# Mutations in a minibinder designed against a Gemmatimonadota cupin domain-containing protein

Target, a cupin domain-containing protein from Gemmatimonadota: MKVMDVSAAAAAAVSANPTRPATAVVHDTPAVRLVVFRIEPGQQVAPHTNPGTVLLTVLSGRGTISGDGETHEVGEGSLVAYSRGELHAMRAGAEPFCLLATIIHPA

Starting design, a 76-residue minibinder: PEQYLLDLIDQVLLGFETSLPPSEAKRVKEKSDAYAKQGPEAAILFLIAYLKRTGDKAWRWAEEEFKKYLAMKAAQ

A model of the two together, with the target as the first chain:
Amino acid sequence: MKVMDVSAAAAAAVSANPTRPATAVVHDTPAVRLVVFRIEPGQQVAPHTNPGTVLLTVLSGRGTISGDGETHEVGEGSLVAYSRGELHAMRAGAEPFCLLATIIHPA
Amino acid sequence: PEQYLLDLIDQVLLGFETSLPPSEAKRVKEKSDAYAKQGPEAAILFLIAYLKRTGDKAWRWAEEEFKKYLAMKAAQ
């Protein structure tokens, strides 16, 4: 049993440079990978894919989350479930946008 | 316009940090950095080719962003 404060992890995450969202891998097993993001206004996570199933949970703030041909404005408590291989893109609104990505690896 | 391309390269590399095994993400970044010594255009072309080879449909987005860079560069 492992207890993680993902909101605290997102707040403490560091970025490689000031234009890049801050990220941290908080859990990584053969079955599942958990990554926290803190995206500041003016930053984005550009379109990319994952061969597994990706769930994005909004921990705080508001922003946009995009998939194949769709873009939705979301806020705290929202969960986005991607299809496997769907494009993922995220952009902060006016405030820091913190996300938990739950990545379930393919079998 | 050069900063646009540097930001594009970094955005692609960020995607790999979440989507690839850590050792592979590191290896791709090292190759991208090596190509960047020839200029940022060489690095992004490598990354687009990598996305295509691995079947990551984000290559279409990356190509469109690179076309925007080329249009900006040509306008100067």

The site combined target strands, which carried T23, R33, V35, F37, Q44 and I103, with loops that included R20–P21, A46–N50, D68 and G85–H88. The binder met it mainly through helix 1, the loop residue D56 and the beginning of helix 4. All structures and outcomes described here were computed, and none was measured.

Each candidate was made from the current lead, meaning the best design up to that point, and was compared with it. The starting design was the first lead. Mutations always refer to the binder.

## Helix 1 beside target R20

E17D was computed to be unfavorable. In the lead, binder E17 formed a salt bridge with target R20 and a backbone hydrogen bond to target R33. The candidate could not be placed reliably on the target, so its contacts were unknown. Aspartate keeps the negative charge but is one methylene shorter and less suited to a helix, and either difference could have mattered.

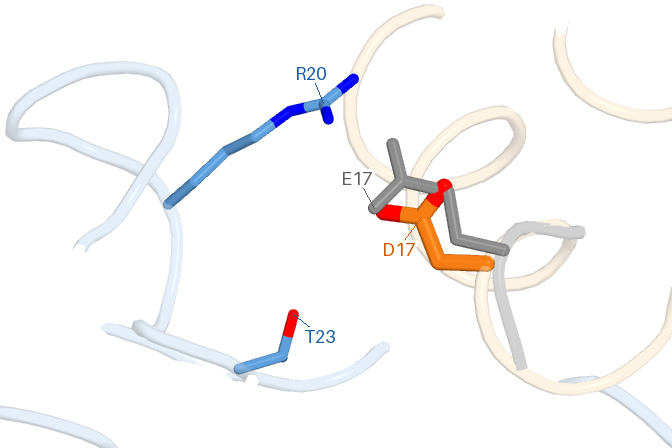
Close-up of E17D with target R20 and T23, showing the old side chain in gray, the new one in orange and the target residues in blue. Each close-up shows one of several predicted models, with close polar atoms joined by dashes; the text counts only contacts that most of the models share.

E17R+S19T was predicted to be severely damaging, and it also yielded no dependable model of the complex. Arginine replaced the acidic partner of target R20 with a like charge, a plausible source of repulsion. Threonine added a branch at position 19, where the serine had only grazed target T49, N50 and P51. The effects of the two mutations could not be separated.

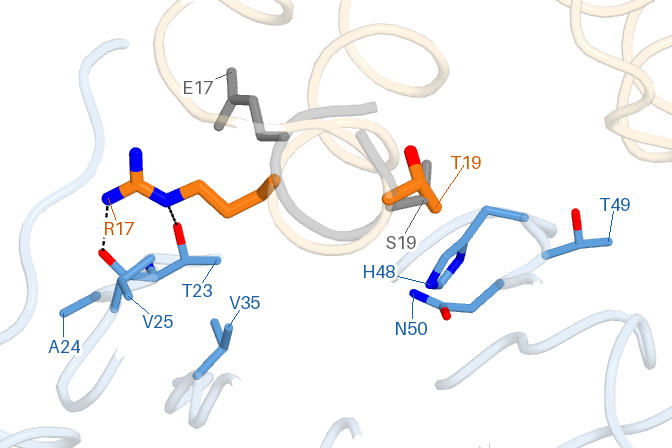
Close-up of E17R+S19T with target T23, A24, V25, V35, H48, T49 and N50.

## The 56–58 segment and the face of helix 1

D56N was predicted to be tolerated, with no clear gain or loss. Like the aspartate, the asparagine rested against target T49 and hydrogen-bonded to it, although elsewhere binder Q11 lost its packing with target Q44. An amide of similar size preserved the local contacts, which suggested that the negative charge was dispensable. The lead remained unchanged.

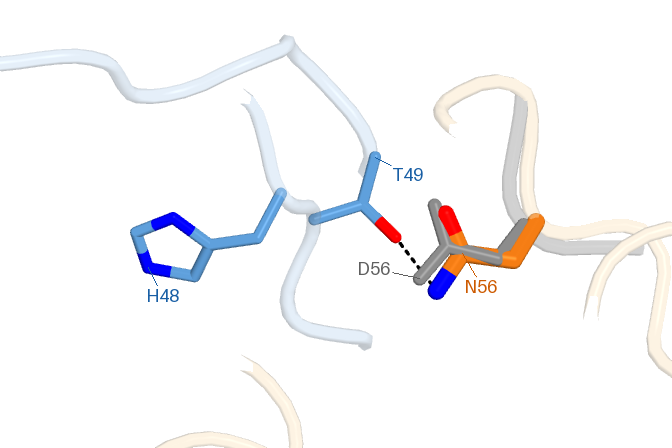
Close-up of D56N with target H48 and T49.

The candidate carrying L14Y was computed to be unfavorable. Binder L14 lay against target R20, P21 and V45, and the tyrosine kept these contacts while extending to target T23. Binder Q11 again lost its packing with target Q44, but the same loss had been harmless with D56N. The contacts therefore did not explain the result, although the ring may have been too bulky for the space.

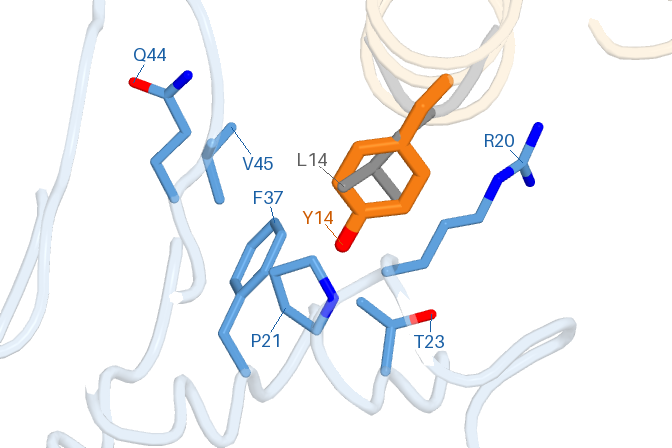
Close-up of L14Y with target R20, P21, T23, F37, Q44 and V45.

For L14I+A58F, the prediction was strongly damaging, and the binder's placement became uncertain. Isoleucine moved the side-chain branch closer to the backbone, which might have altered the fit against target R20 and P21. Phenylalanine introduced a large ring in helix 4, where the alanine had made only marginal contact with target P47, H48 and L87. Crowding there was possible, but neither mutation was tested alone.

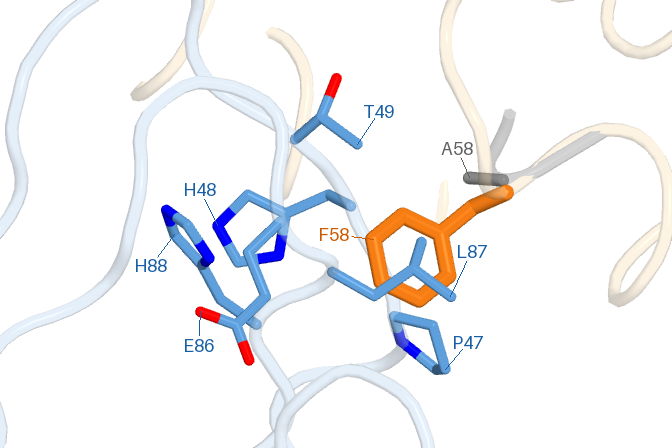
Close-up of A58F, with the variant laid onto the earlier design's pose, showing target P47, H48, T49, E86, L87 and H88.

E17Q was predicted to be damaging and gave no trustworthy binding geometry. Glutamine has nearly the size and shape of glutamate, but it cannot form a salt bridge with target R20. Together with the aspartate and arginine candidates, this suggested that position 17 needed both a negative charge and the length of glutamate.

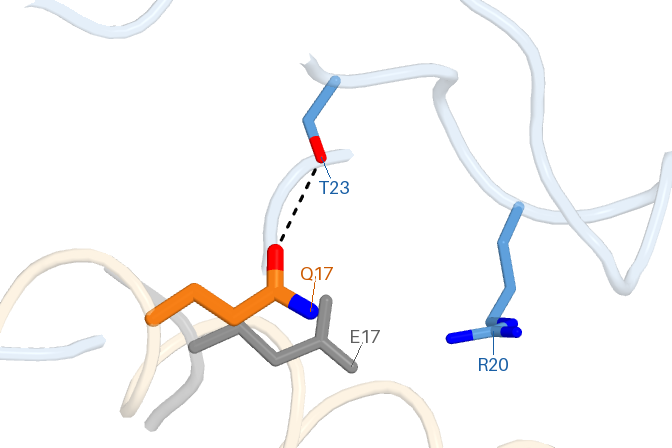
Close-up of E17Q with target R20 and T23.

In helix 4, K57Y was computed to be highly unfavorable. The lysine had paired its charge with target D68 while lying along target E86 and L87. No reliable complex emerged for the tyrosine. A rigid, neutral ring was probably a poor substitute for a flexible, positive side chain beside two acidic target residues.

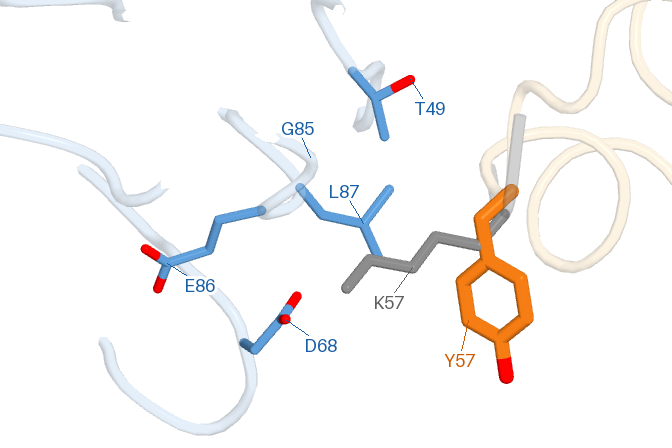
Close-up of K57Y with target T49, D68, G85, E86 and L87.

Lengthening the loop acid, through D56E, was predicted to be damaging. The glutamate still hydrogen-bonded to target T49 but no longer nestled against it as the aspartate had. Since asparagine had kept both interactions and was tolerated, a short side chain appeared to matter more than charge at this position.

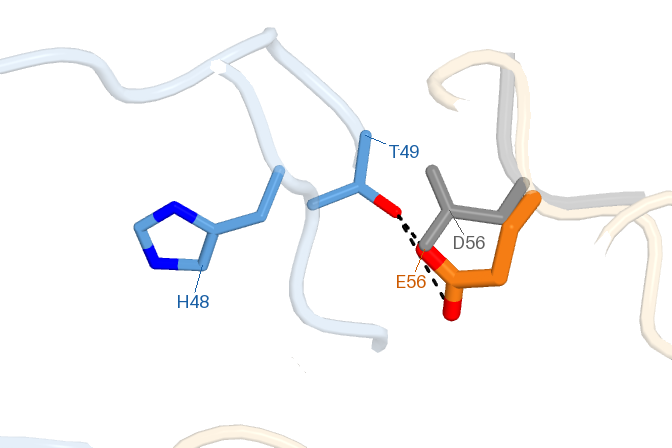
Close-up of D56E with target H48 and T49.

## Helix 1 between target F37 and the H48–N50 loop

S19N was predicted to be advantageous. The serine had been only loosely associated with target T49, N50 and P51, whereas the asparagine formed a hydrogen bond to target N50. Next to it, binder T18 gained a backbone hydrogen bond to target R33. The amide reaches farther than a serine hydroxyl and can both donate and accept hydrogen bonds, which probably suited this polar loop. This candidate became the current lead.

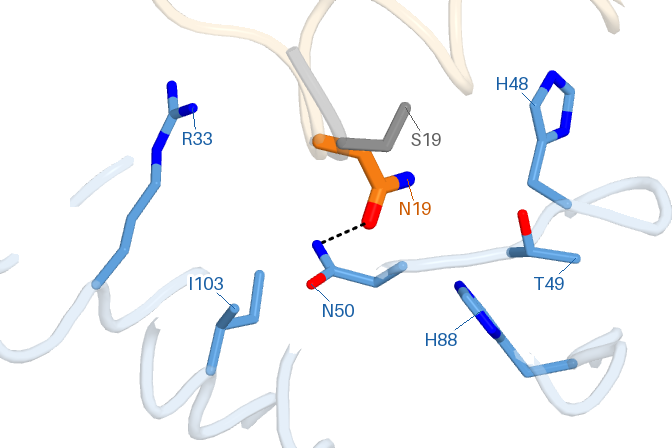
Close-up of S19N with target R33, H48, T49, N50, H88 and I103.

T18V+D56N, added to that lead, was computed to be strongly favorable. Binder T18 had touched target T23 and F37. The valine kept the F37 contact and the backbone hydrogen bond to target R33, but lost the contact with T23. Binder N56 retained its interactions with target T49 and added a hydrogen bond to target H48. Elsewhere, binder F16 and N19 both settled against target H48, and N19 gained a hydrogen bond to target H88.

Valine is almost the same shape as threonine, with a methyl in place of the hydroxyl, so it plausibly made a better neighbor for the nonpolar F37 ring. D56N alone had made little difference, which pointed toward the valine. However, that test preceded S19N, and T18V was never tried alone, so the gain could be assigned only to the pair. Both mutations were carried forward, making S19N+T18V+D56N the current lead.

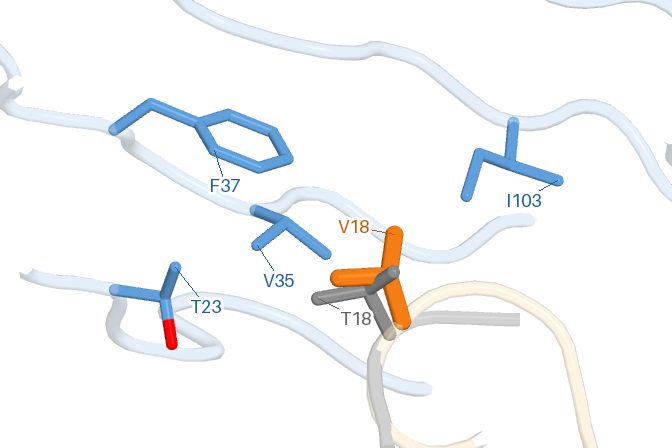
Close-up of T18V with target T23, V35, F37 and I103.

G15I was computed to be unfavorable. The glycine had scarcely reached target H48, and the isoleucine made fuller contact with it, but neighboring interactions changed. Binder D10 lost its salt bridge with target R20. Binder Q11 gave up its original hydrogen bond to target Q44 and its packing with A46, bonding instead to the backbone of both, while binder L14 gained contact with target T23. The added bulk seemed to have shifted helix 1, at a cost that the new contacts did not repay.

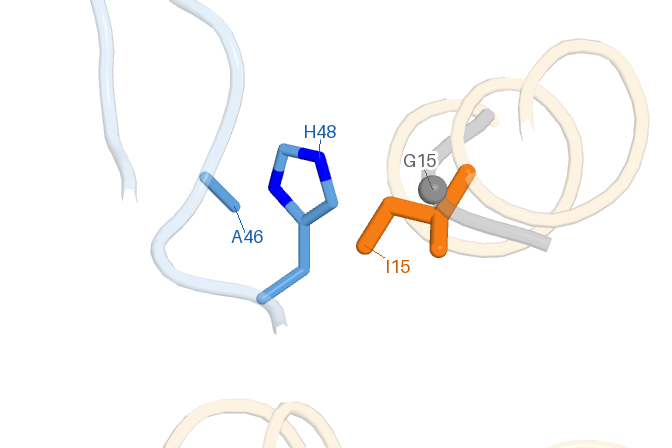
Close-up of G15I with target A46 and H48.

The pair D10Y+N19L was predicted to be very damaging and left the binding geometry unresolved. In the lead, binder D10 hydrogen-bonded to target N17 and formed a salt bridge with target R20. Binder N19 lay against target H48 and hydrogen-bonded to target N50 and H88. Tyrosine removed the charge at one position, and leucine removed all side-chain hydrogen bonding at the other. Either could have accounted for the result.

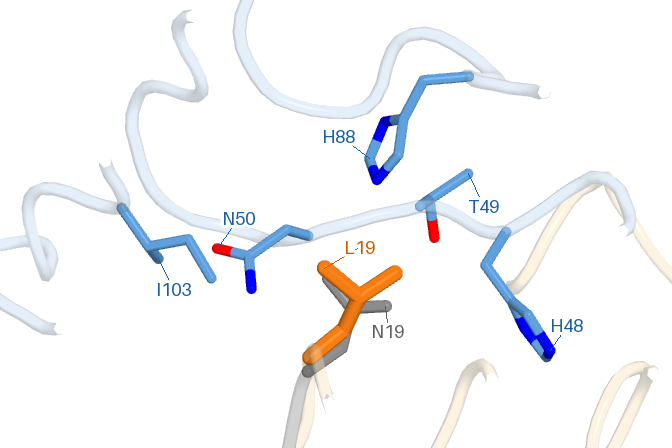
Close-up of N19L with target H48, T49, N50, H88 and I103.

D7V+V18G was computed to be markedly unfavorable. Position 7 only brushed target T19, whether it held aspartate or valine. Glycine at position 18 lost both the F37 contact and the backbone hydrogen bond to target R33, leaving slight contacts with target N50 and I103. Binder L20 also lost its backbone bond to R33, and binder Q11 lost its hold on target Q44. New hydrogen bonds from binder Q11 and K57 to the backbone of target A46 and G85, respectively, did not compensate. An unfilled space beside F37 and a more flexible helix were likely causes, although a contribution from D7V could not be excluded.

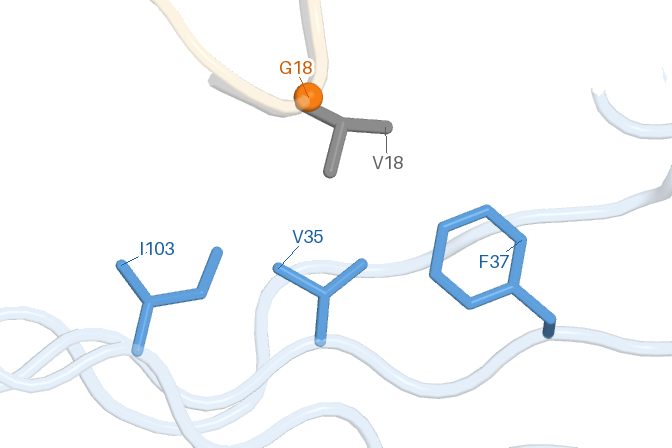
Close-up of V18G with target V35, F37 and I103.

## The rim and the nonpolar contacts of helices 1 and 4

Q11R was predicted to be tolerated, performing about as well as the lead. The arginine lay against target Q44 and A46 as the glutamine had, but lacked the hydrogen bond to Q44. That bond therefore seemed dispensable, at least when a long side chain still covered the same surface. The mutation was not retained.

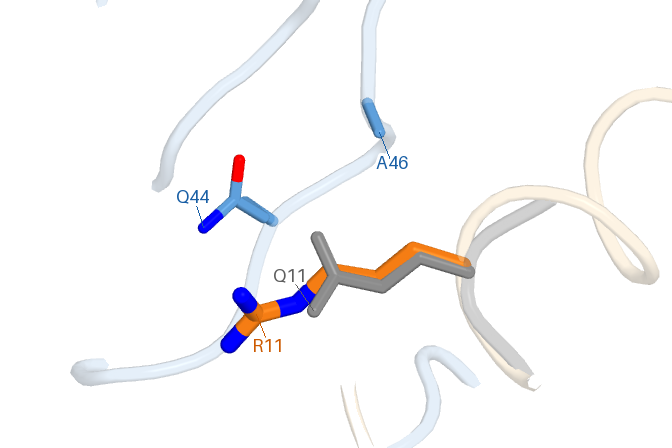
Close-up of Q11R with target Q44 and A46.

In helix 2, P22R was computed to be essentially neutral. The proline had sat at the edge of the site, just within reach of target D28 and R33. The arginine formed a salt bridge with D28 but also brought its positive charge close to R33. Attraction and repulsion may have offset each other, and the lead kept its proline.

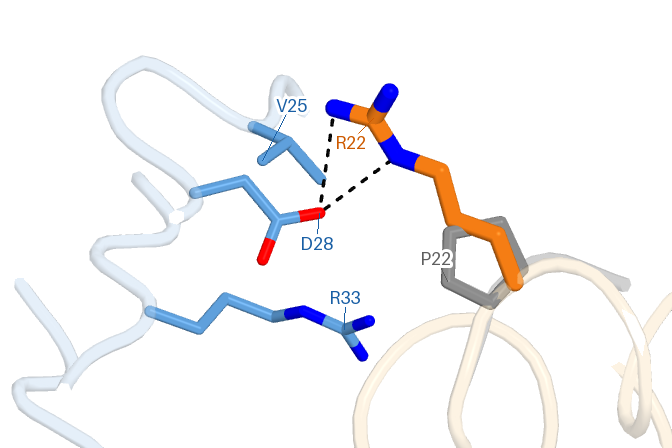
Close-up of P22R with target V25, D28 and R33.

L14W+W61Y was predicted to be severely damaging. In the current lead, binder L14 contacted target R20 and P21, and the tryptophan extended this to target T23, F37 and V45. Tyrosine at position 61 still lay against target A46 and P47, as the original tryptophan had. Binder Q11 lost its interactions with target Q44, binder N19 shifted its packing from target H48 to T49 and N50, and binder A58 gained contact with H48. As with L14Y, a larger residue at position 14 touched more of the target in a poorer design. It may have displaced helix 1, but the smaller ring at position 61 could also have contributed.

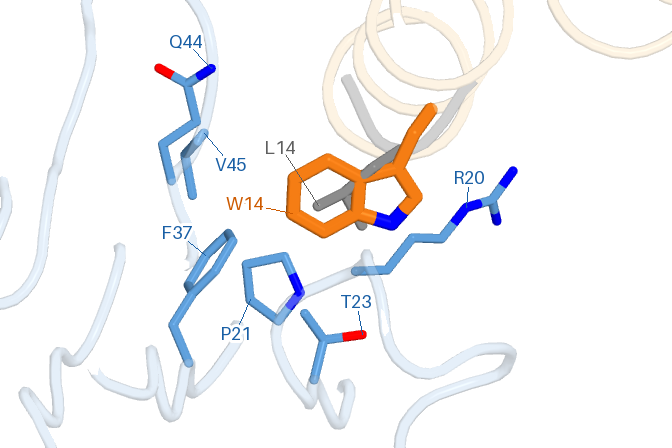
Close-up of L14W, from L14W+W61Y, with target R20, P21, T23, F37, Q44 and V45.

L14W+A58W was computed to be highly unfavorable, and the complex could not be modelled with confidence. Large indole rings replaced both the leucine beside target R20 and P21 and the alanine that skirted target P47, H48, T49 and L87. The result was consistent with limited room at these positions, as the earlier aromatic substitutions had suggested, but did not show which mutation was responsible.

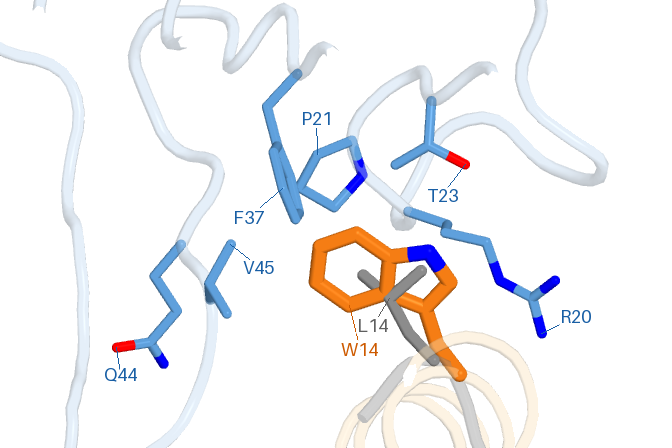
Close-up of L14W, from L14W+A58W, with target R20, P21, T23, F37, Q44 and V45.

## The interface as a whole

The best design overall carried T18V+S19N+D56N. It was predicted to be far better than the starting design, and its interface was modelled with confidence.

Final design: PEQYLLDLIDQVLLGFEVNLPPSEAKRVKEKSDAYAKQGPEAAILFLIAYLKRTGNKAWRWAEEEFKKYLAMKAAQ

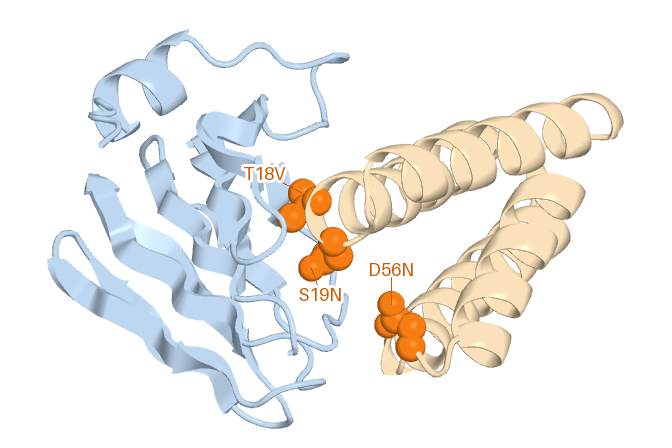
The whole final complex, with the target in pale blue, the binder in pale orange and the side chains that differ from the start as orange spheres.

The predictions favored acidic partners for target R20, supplied by binder D10 and E17, and a lysine at position 57 facing target D68. The evidence was clearest for E17 and K57, since D10 was changed only as part of a pair. Around target H48, T49, N50 and H88, they favored short polar side chains, with asparagine at positions 19 and 56, although aspartate served equally well at 56 in the starting design.

The preferred nonpolar contacts on helix 1 were modest in size: leucine at position 14 against target R20 and P21, and valine at 18 against target F37. Binder F16 against target H48, W61 against target A46 and P47, and backbone hydrogen bonds from V18 and L20 to target R33 completed the modelled core. Positions 11 and 22 accepted arginine without benefit.

The predictions argued against shortening or neutralizing E17, replacing K57 with tyrosine, lengthening residue 56, or adding bulk at positions 14 and 15. From paired mutations only, they also cautioned against aromatic residues at 58, glycine at 18 and leucine at 19. Overall, they favored side chains matched to the local size and polarity of the target over larger ones that simply touched more of it.